# Substitutions in a minibinder against an acyl-CoA thioesterase

The target is an acyl-CoA thioesterase from a Deltaproteobacteria bacterium.

Target sequence: METSHRHERALPDEKLFHVHCDIEVRFRDLDALGHVNNAVYITYLEMARVRYMQRLGHAELDQTPGRVFPFLLLDVYCRYHSPVVLGEKVRVFIRCSRTGRSSFEFEYLVKNPADDRLVASGYSTQVHYDYTAGRTAPLPDWLRQRVAEIEGELAEEPA

Starting binder sequence: SFFDTENADYLVFVFGNDKLLKDILEDPDYDTRPEVREIIRLILYEPEKLKQLKEEIQDENGFELVSDTGNRWVFKRR

Predicted starting complex, target first:
């Protein structure tokens, strides 16, 4: 293994992110040590995904019966860098970093905006799923268009 | 190492169900990160190598696997 410096990837520049979700830390979010529980951070990332989908603004997402979301979560990876305690603020930045044929990836940067402290970072992959066919399907054109509007340029992957 | 673990106190992995994972590996046009694709392959088809990967994360990176529900893994830095 190289020195840690070669594998400490630079965190994405906060300026790359156009969407964020501000989280109010609740007492029930804490573990016995007074720190936000690890599982709760996964929920914070989910809240940010909801915020991103709201920014996409597609009526079908808002009116789908039973709120069946056509994008399945394939994976989430989250690194926790520093603990958060009650009374601290948490801001989850989220961006779409890549689109593929049937999938798109989110990148997350989680900070305490009061002191700019890195709290967590991670990635997730979402996949468009056709429930009738029981398989993956190409990303809808409306999704690609609206992601490009938010991010300012398309992911480099072909449709 | 498959993952960037520097400066982290915990690593959390969550994966979709086996049907989704299989569909993804069989999709000729699906483009995923090679490290994720390899992990998915191990989950589905190579349980002994998956066990070795989890041991490598623990030994090589100084973590302890503190929760494993099959599709959710939590590692804590020692």
């Amino acid at each position: 293994m190289e020195t840690s410096h070669r594998h400490e990837r630079a965190l994405p520049d906060e300026k790359l992110f156009h969407v964020h979700c501000d989280i109010e830390v609740r007492f029930r979010d804490l573990d016995a040590l007074g720190h936000v529980n690890n599982a709760v951070y996964i929920t914070y990332l989910e809240m940010a995904r909801v915020r991103y989908m709201q920014r996409l603004g597609h009526a079908e997402l808002d009116q789908t019966p039973g709120r069946v979301f056509p994008f399945l979560l394939l994976d989430v990876y989250c690194r926790y860098h520093s603990p958060v305690v009650l009374g601290e603020k948490v801001r989850v930045f989220i961006r779409c970093s890549r689109t593929g044929r049937s999938s798109f990836e989110f990148e997350y940067l989680v900070k305490n905006p009061a002191d700019d402290r890195l709290v967590a970072s991670g990635y997730s992959t979402q996949v468009h799923y056709d429930y009738t066919a029981g398989r993956t399907a190409p990303l809808p054109d409306w999704l690609r268009q609206r992601v490009a509007e938010i991010e300012g340029e398309l992911a480099e992957e072909p449709a | 190492s498959f993952f960037d673990t520097e400066n982290a106190d915990y690593l959390v992995f969550v994966f979709g169900n086996d049907k989704l994972l299989k569909d993804i590996l069989e999709d000729p046009d699906y483009d995923t990160r090679p490290e994720v694709r390899e992990i998915i392959r191990l989950i589905l088809y190579e349980p002994e190598k998956l066990k070795q990967l989890k041991e490598e994360i623990q030994d090589e990176n100084g973590f302890e696997l503190v929760s494993d529900t099959g599709n959710r893994w939590v590692f804590k830095r020692r």

All structures and binding effects described here are computed predictions; none has been measured.

## Trial 1: A to Q at position 8, Y to Q at position 10

The binder's A8 rests against the target's R79. Its Y10, in the first strand, lies against the target's N38 and Y80 and exchanges backbone hydrogen bonds with Y80. Should the binder carry both glutamines, its affinity is predicted to fall steeply.

The variant has no reliable modelled placement. Losing the aromatic ring beside Y80 is a plausible cause, though the two substitutions cannot be separated. The starting design stays.

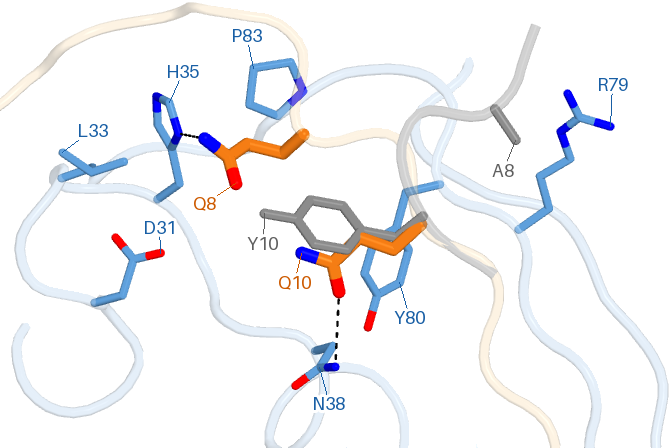
Y to Q at position 10 and A to Q at position 8 near the target's N38, R79 and Y80, with old side chains gray, new ones orange and target residues blue. These views use one predicted model apiece and draw its polar contacts as dashes; the description keeps to bonds found in a majority of the models.

## Trial 2: D to L at position 18, L to F at position 21

Both positions lie in the binder's first helix, where D18 has no lasting target contact and L21 only grazes the target's L74. Checked computationally, the pair looks like an upgrade.

F21 now packs against L74, while L18 stays clear of the target. The larger ring probably fills hydrophobic space that leucine hardly reaches, but neither substitution is tested alone, and several polar contacts also rearrange. Both are carried forward.

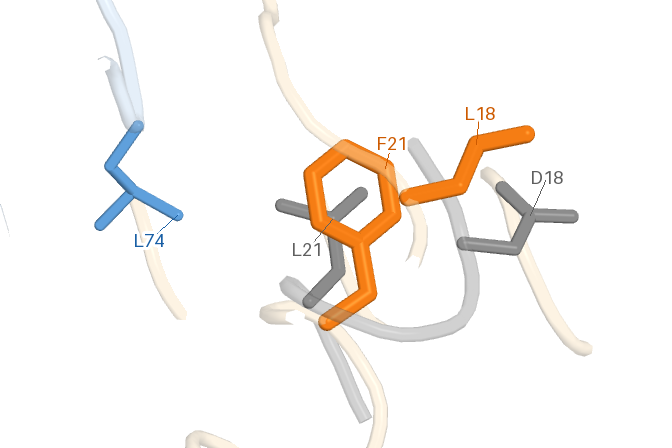
L to F at position 21 and D to L at position 18, with the target's L74.

## Trial 3: D to H at position 4, L to F at position 20

The binder's D4, in the N-terminal loop, forms a salt bridge with the target's R79 and a backbone hydrogen bond to Y77. L20, in the first helix, nestles among the target's L72, L74, V127 and Y129. The variant's predicted interaction loses much strength against the best design so far.

H4 touches the target's E8 and R79 and hydrogen-bonds to R79 through the backbone, but the salt bridge is gone. F20 keeps L72 and Y129, trading L74 and V127 for Y131. Either the lost charge or the altered packing could be responsible, and neither substitution is kept.

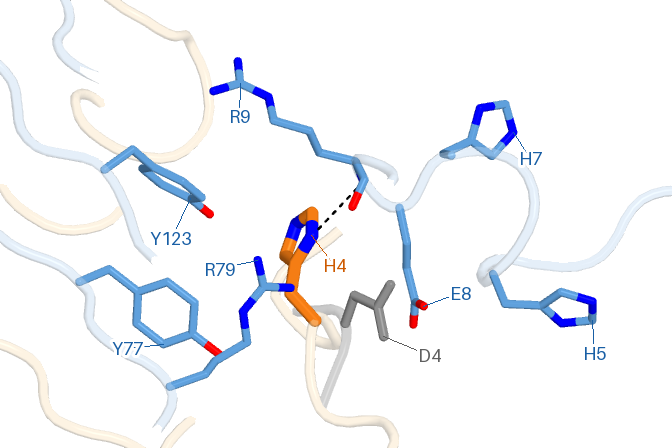
D to H at position 4, with the target's E8, R9, Y77 and R79.

## Trial 4: V to Y at position 14

V14, in the binder's first strand, pairs its backbone with the target's V76 and sets its side chain against I42 and V76. Versus the best design so far, the tyrosine variant is predicted to bind far worse.

No dependable pose emerges. The site probably suits a compact side chain, and a phenol ring may force the paired strands apart. Valine stays.

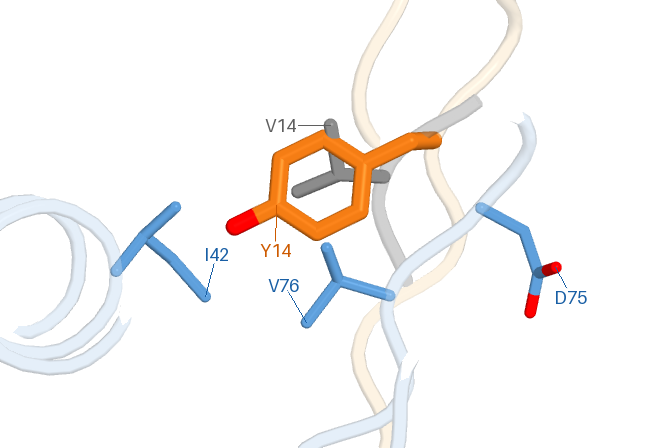
V to Y at position 14, laid onto the earlier design's pose, with the target's I42, D75 and V76.

## Trial 5: S to Y at position 1, K to Y at position 19

The binder's terminal S1 makes no steady target contact, and K19, in the first helix, leans on the target's L72 and Y129. With both tyrosines, the predicted affinity stays about where it was.

Y1 remains free and Y19 touches the same residues as lysine, so the ring seems merely to replace lysine's hydrocarbon stem. The pair is not adopted.

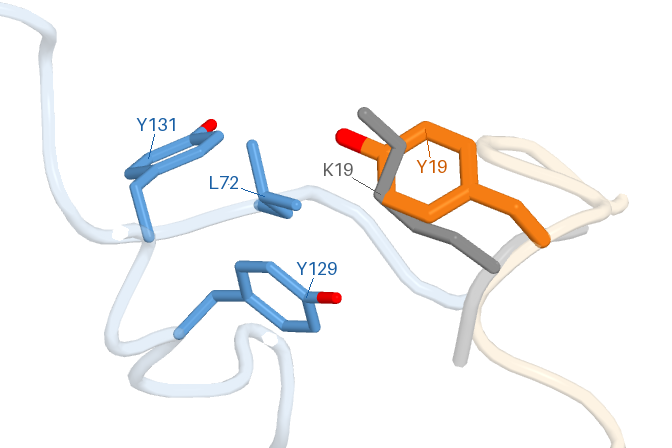
K to Y at position 19, with the target's L72, Y129 and Y131.

## Trial 6: L to H at position 11, L to F at position 20

The binder's strand residue L11 lies against the target's Y77, and L20 occupies the patch formed by L72, L74, V127 and Y129. Evaluated together, these substitutions give a looser predicted binder than the best design so far.

H11 adds a hydrogen bond to Y77 and a contact with R79, but the binder's D4 loses its bonds to both. F20 again exchanges L74 and V127 for Y131. This recurrence suggests that leucine fits the patch better, although F20 is never tried alone. Both leucines stay.

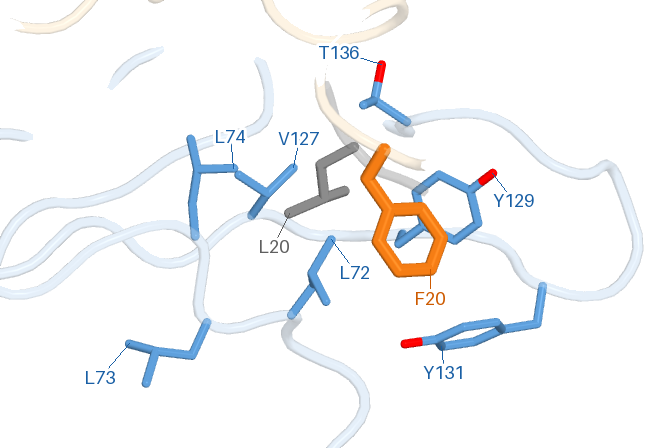
L to F at position 20, with the target's L72, L74, V127, Y129 and Y131.

## Trial 7: V to L at position 14, E to D at position 35

The binder's V14 sits against the target's I42 and V76, while E35, in the second helix, has no regular partner. Should the binder carry both substitutions, its affinity is expected to fall.

L14 keeps the backbone pairing and packing with V76 but loses I42, and D35 just brushes the target's H5. Valine's branched, strand-favoring shape may matter as much as its hydrophobicity, though D35 could contribute. The pair is dropped.

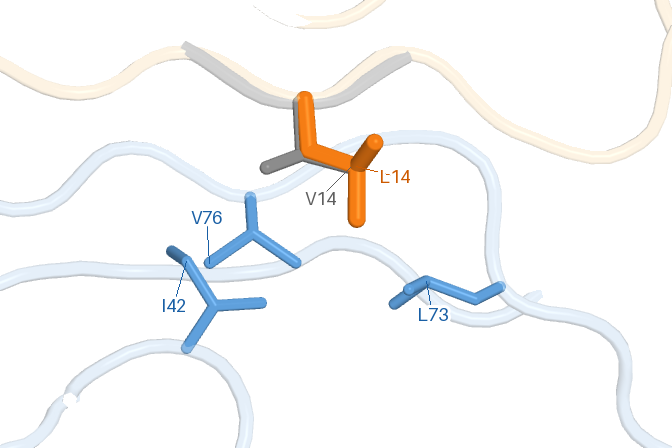
V to L at position 14, with the target's I42, L73 and V76.

## Trial 8: Y to E at position 30

Y30, in the loop after the binder's first helix, makes only glancing contact with the target's S102. Checked by computation, glutamate here looks like an improvement.

E30 hydrogen-bonds to the backbone of S102 and the side chains of S102 and S103. The binder's D31 also gains a salt bridge with the target's R98, while letting go of G100. A carboxylate probably suits this loop of hydrogen-bond donors, flanked by arginines, better than a ring does. E30 joins L18 and F21 in the best design so far.

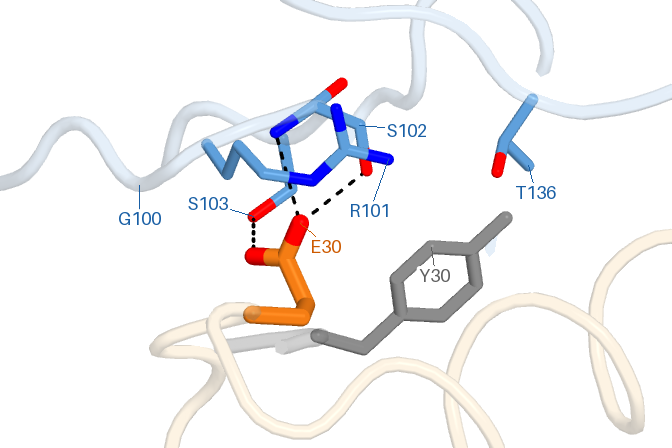
Y to E at position 30, with the target's G100, R101, S102 and S103.

## Trial 9: D to E at position 29

In the same binder loop, D29 is only marginally in touch with the target's R101. The glutamate variant's predicted interaction keeps roughly the strength of the best design so far.

E29 reaches far enough to lie against R101 but forms no salt bridge, which may explain why the extra length adds little. D29 stays.

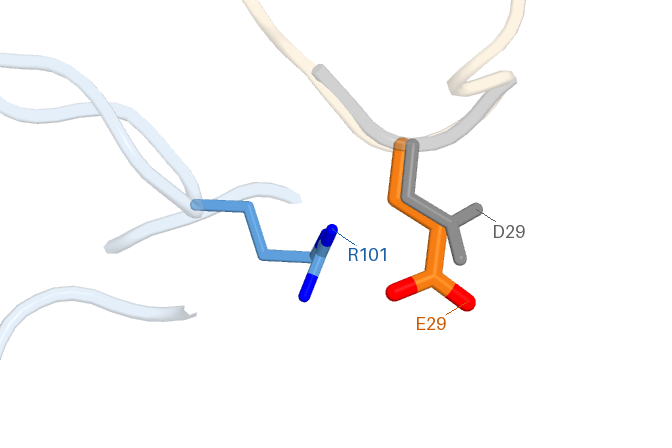
D to E at position 29, with the target's R101.

## Trial 10: A to R at position 8, V to D at position 36

The binder's A8 touches the target's R79, and V36, in the second helix, covers L74 and D75. Versus the best design so far, this variant is modelled to bind much worse.

R8 leaves R79 and only skims Y80 and H81. D36 forms a salt bridge with the target's R6 but sits near the acidic D75 and E105. The binder shifts, and its D9 loses backbone pairing with Y80. Both substitutions bring charge to sites beside like charges, so repulsion is a likely factor. Neither is kept.

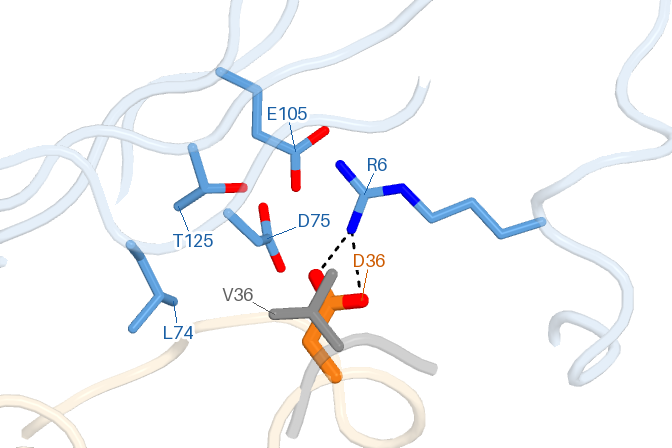
V to D at position 36, with the target's R6, L74, D75 and E105.

## Trial 11: V to P at position 14

The binder's V14 supplies backbone hydrogen bonds to the target's V76 as well as packing against I42 and V76. With proline, the predicted affinity falls sharply.

The variant cannot be placed with confidence. Proline lacks an amide hydrogen and constrains the backbone, so it probably interrupts the strand pairing. V14 is retained.

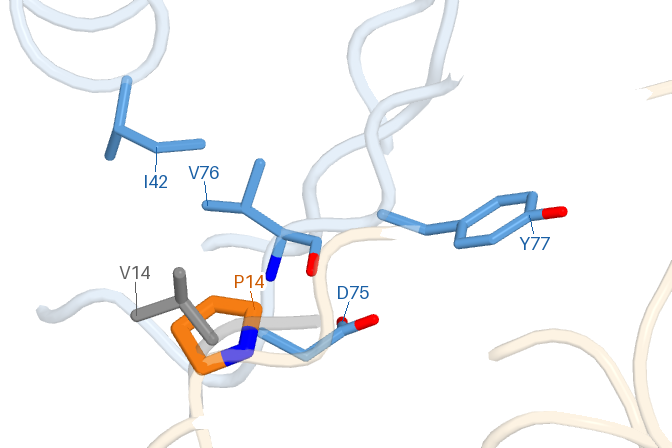
V to P at position 14, laid onto the earlier design's pose, with the target's I42, V76 and Y77.

## Trial 12: R to Y at position 33

The binder's loop residue R33 forms salt bridges with the target's D75 and E105 and lies against E105 and Y123. Evaluated alone, tyrosine gives a weaker predicted binder than the best design so far.

Y33 touches the target's R9 and E105, but both salt bridges vanish. A neutral ring apparently cannot replace a positive charge beside this acidic pair. Arginine stays.

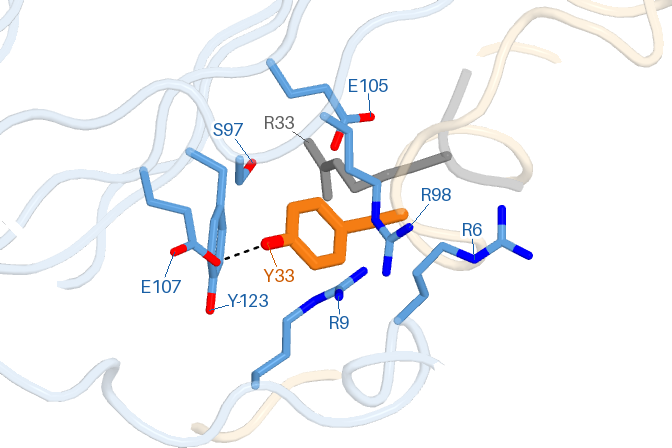
R to Y at position 33, with the target's R9, E105 and Y123.

## Trial 13: F to G at position 15

F15, near the end of the binder's first strand, rests on the target's D75. Should the binder carry glycine here, its affinity is predicted to drop greatly.

G15 scarcely reaches the target's L73, and the binder moves: its Y10 loses backbone pairing with Y80 and its V12 leaves I42. Glycine removes packing surface and adds flexibility, which probably unsettles the whole strand. F15 is kept.

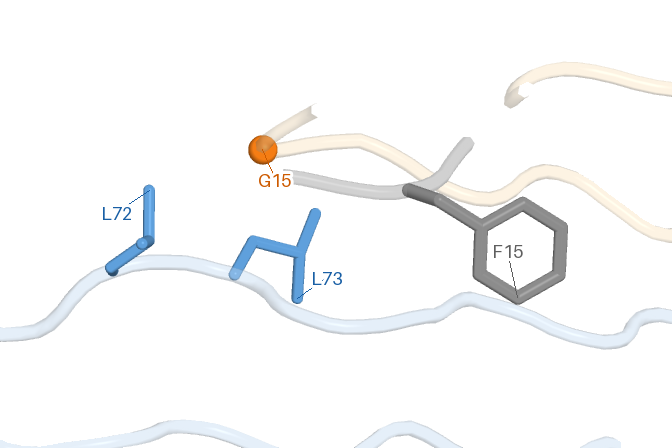
F to G at position 15, with the old binder laid onto the new pose beside the target's L72 and L73.

## Trial 14: G to V at position 16

G16, just beyond that strand, makes a backbone hydrogen bond with the target's L74. Checked in the modelled complex, valine looks like an even trade.

V16 preserves the bond and packs against L73, and the binder's N17 also engages L72 and L73. There appears to be room for a side chain, but the contacts do not explain the lack of gain. Glycine stays.

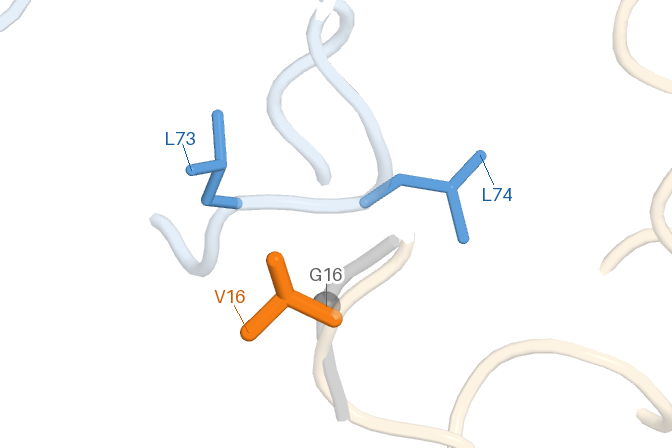
G to V at position 16, with the target's L73 and L74.

## Trial 15: T to D at position 5, R to Y at position 33

T5, in the binder's N-terminal loop, lightly touches the target's Y77 and R79, while R33 bridges D75 and E105. The variant's predicted interaction loses strength against the best design so far.

D5 gains a salt bridge with R79. Y33 hydrogen-bonds to the backbone of the target's R98 and touches R98, E105 and T125, and the binder shifts. As in trial 12, the loss of arginine's salt bridges is the likely cost, and D5 does not make up for it. Neither substitution is adopted.

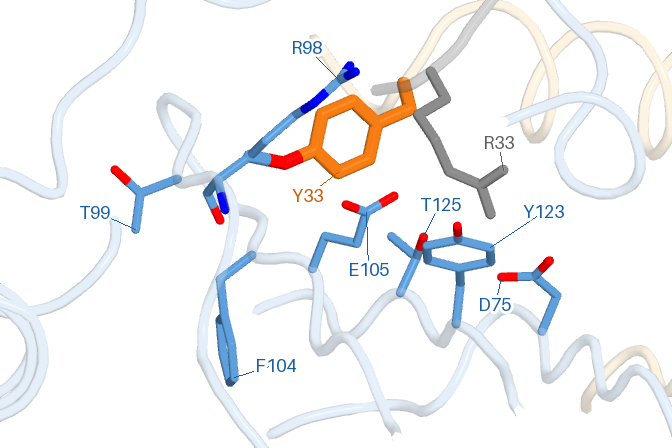
R to Y at position 33, with the target's D75, R98, E105 and T125.

## Trial 16: E to Q at position 6, K to D at position 19

The binder's loop residue E6 brushes the target's R9, A10 and L11, and K19 leans on Y129. Versus the best design so far, the variant is predicted to bind about equally well.

Q6 hydrogen-bonds to the backbone of R9 and touches the target's L11 and R79, while D19 loses contact. The binder's L20 gives up L72, L74 and V127 as F21 takes over L72 and V127. Gains and losses may cancel, and the pair is set aside.

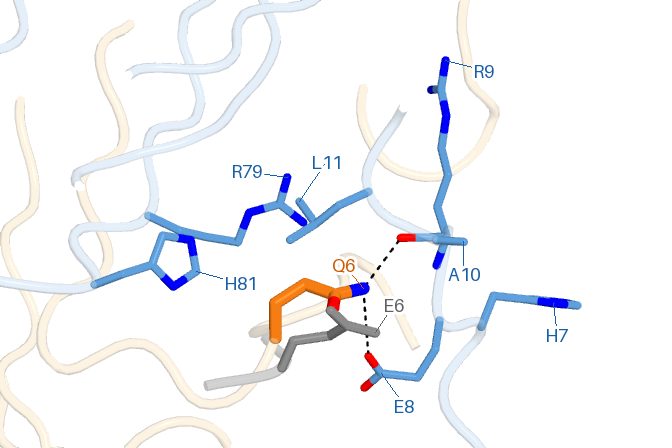
E to Q at position 6, with the target's R9, A10, L11 and R79.

## Trial 17: D to W at position 4, D to S at position 23

The binder's D4 now forms salt bridges with the target's R9 and R79 and backbone hydrogen bonds to Y77 and R79. D23, in the first helix, lies against R135 and T136 and hydrogen-bonds to the T136 backbone. With both substitutions, the predicted affinity falls a long way.

No trustworthy pose is found. Both variants lacking D4 fare poorly, which suggests that its charge matters, but each carries a second substitution. The aspartates stay.

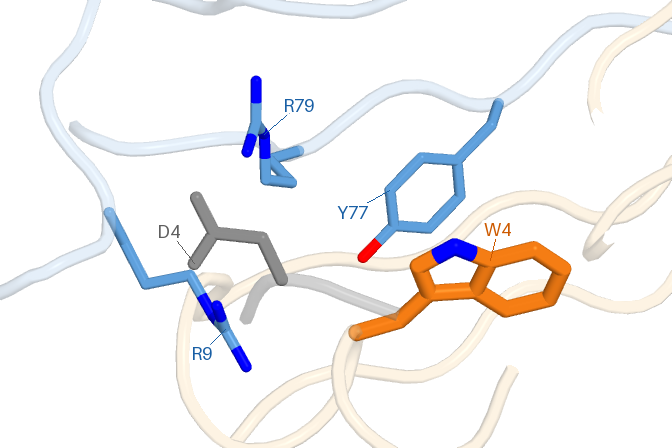
D to W at position 4, laid onto the earlier design's pose, with the target's R9, Y77 and R79.

## The final design

The best design overall comes from trial 8 and carries D to L at position 18, L to F at position 21 and Y to E at position 30. It is predicted to bind far better than the starting design, through a confidently modelled interface.

Final binder sequence: SFFDTENADYLVFVFGNLKLFKDILEDPDEDTRPEVREIIRLILYEPEKLKQLKEEIQDENGFELVSDTGNRWVFKRR

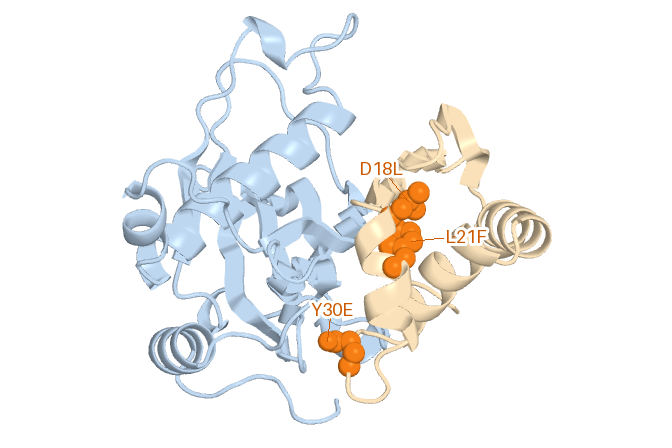
The final complex, with the target pale blue, the binder pale orange and the side chains that differ from the start as orange spheres.

## What this target wants from a binder

The predictions favor an unbroken strand, with binder positions 9 to 16 pairing along the target's L74 to Y80. Position 14 does best with compact valine against I42 and V76, position 15 with phenylalanine rather than glycine, and position 10 probably with an aromatic ring beside Y80.

Over the hydrophobic patch around the target's L72, L74 and V127, they favor leucine at binder position 20, phenylalanine at 21 and nonpolar valine at 36, although that evidence comes from paired substitutions.

Around these nonpolar contacts, they favor complementary polar groups: glutamate at 30 for the target's S102 and S103, arginine at 33 for D75 and E105, and probably aspartate at 4 for R9 and R79. Binder positions 1, 6, 16, 19 and 29 appear tolerant of the substitutions tried.

The changes to avoid, on these predictions, are proline or larger side chains at 14, glycine at 15, loss of the positive charge at 33, and probably new charges at 8 or 36 that face like charges on the target.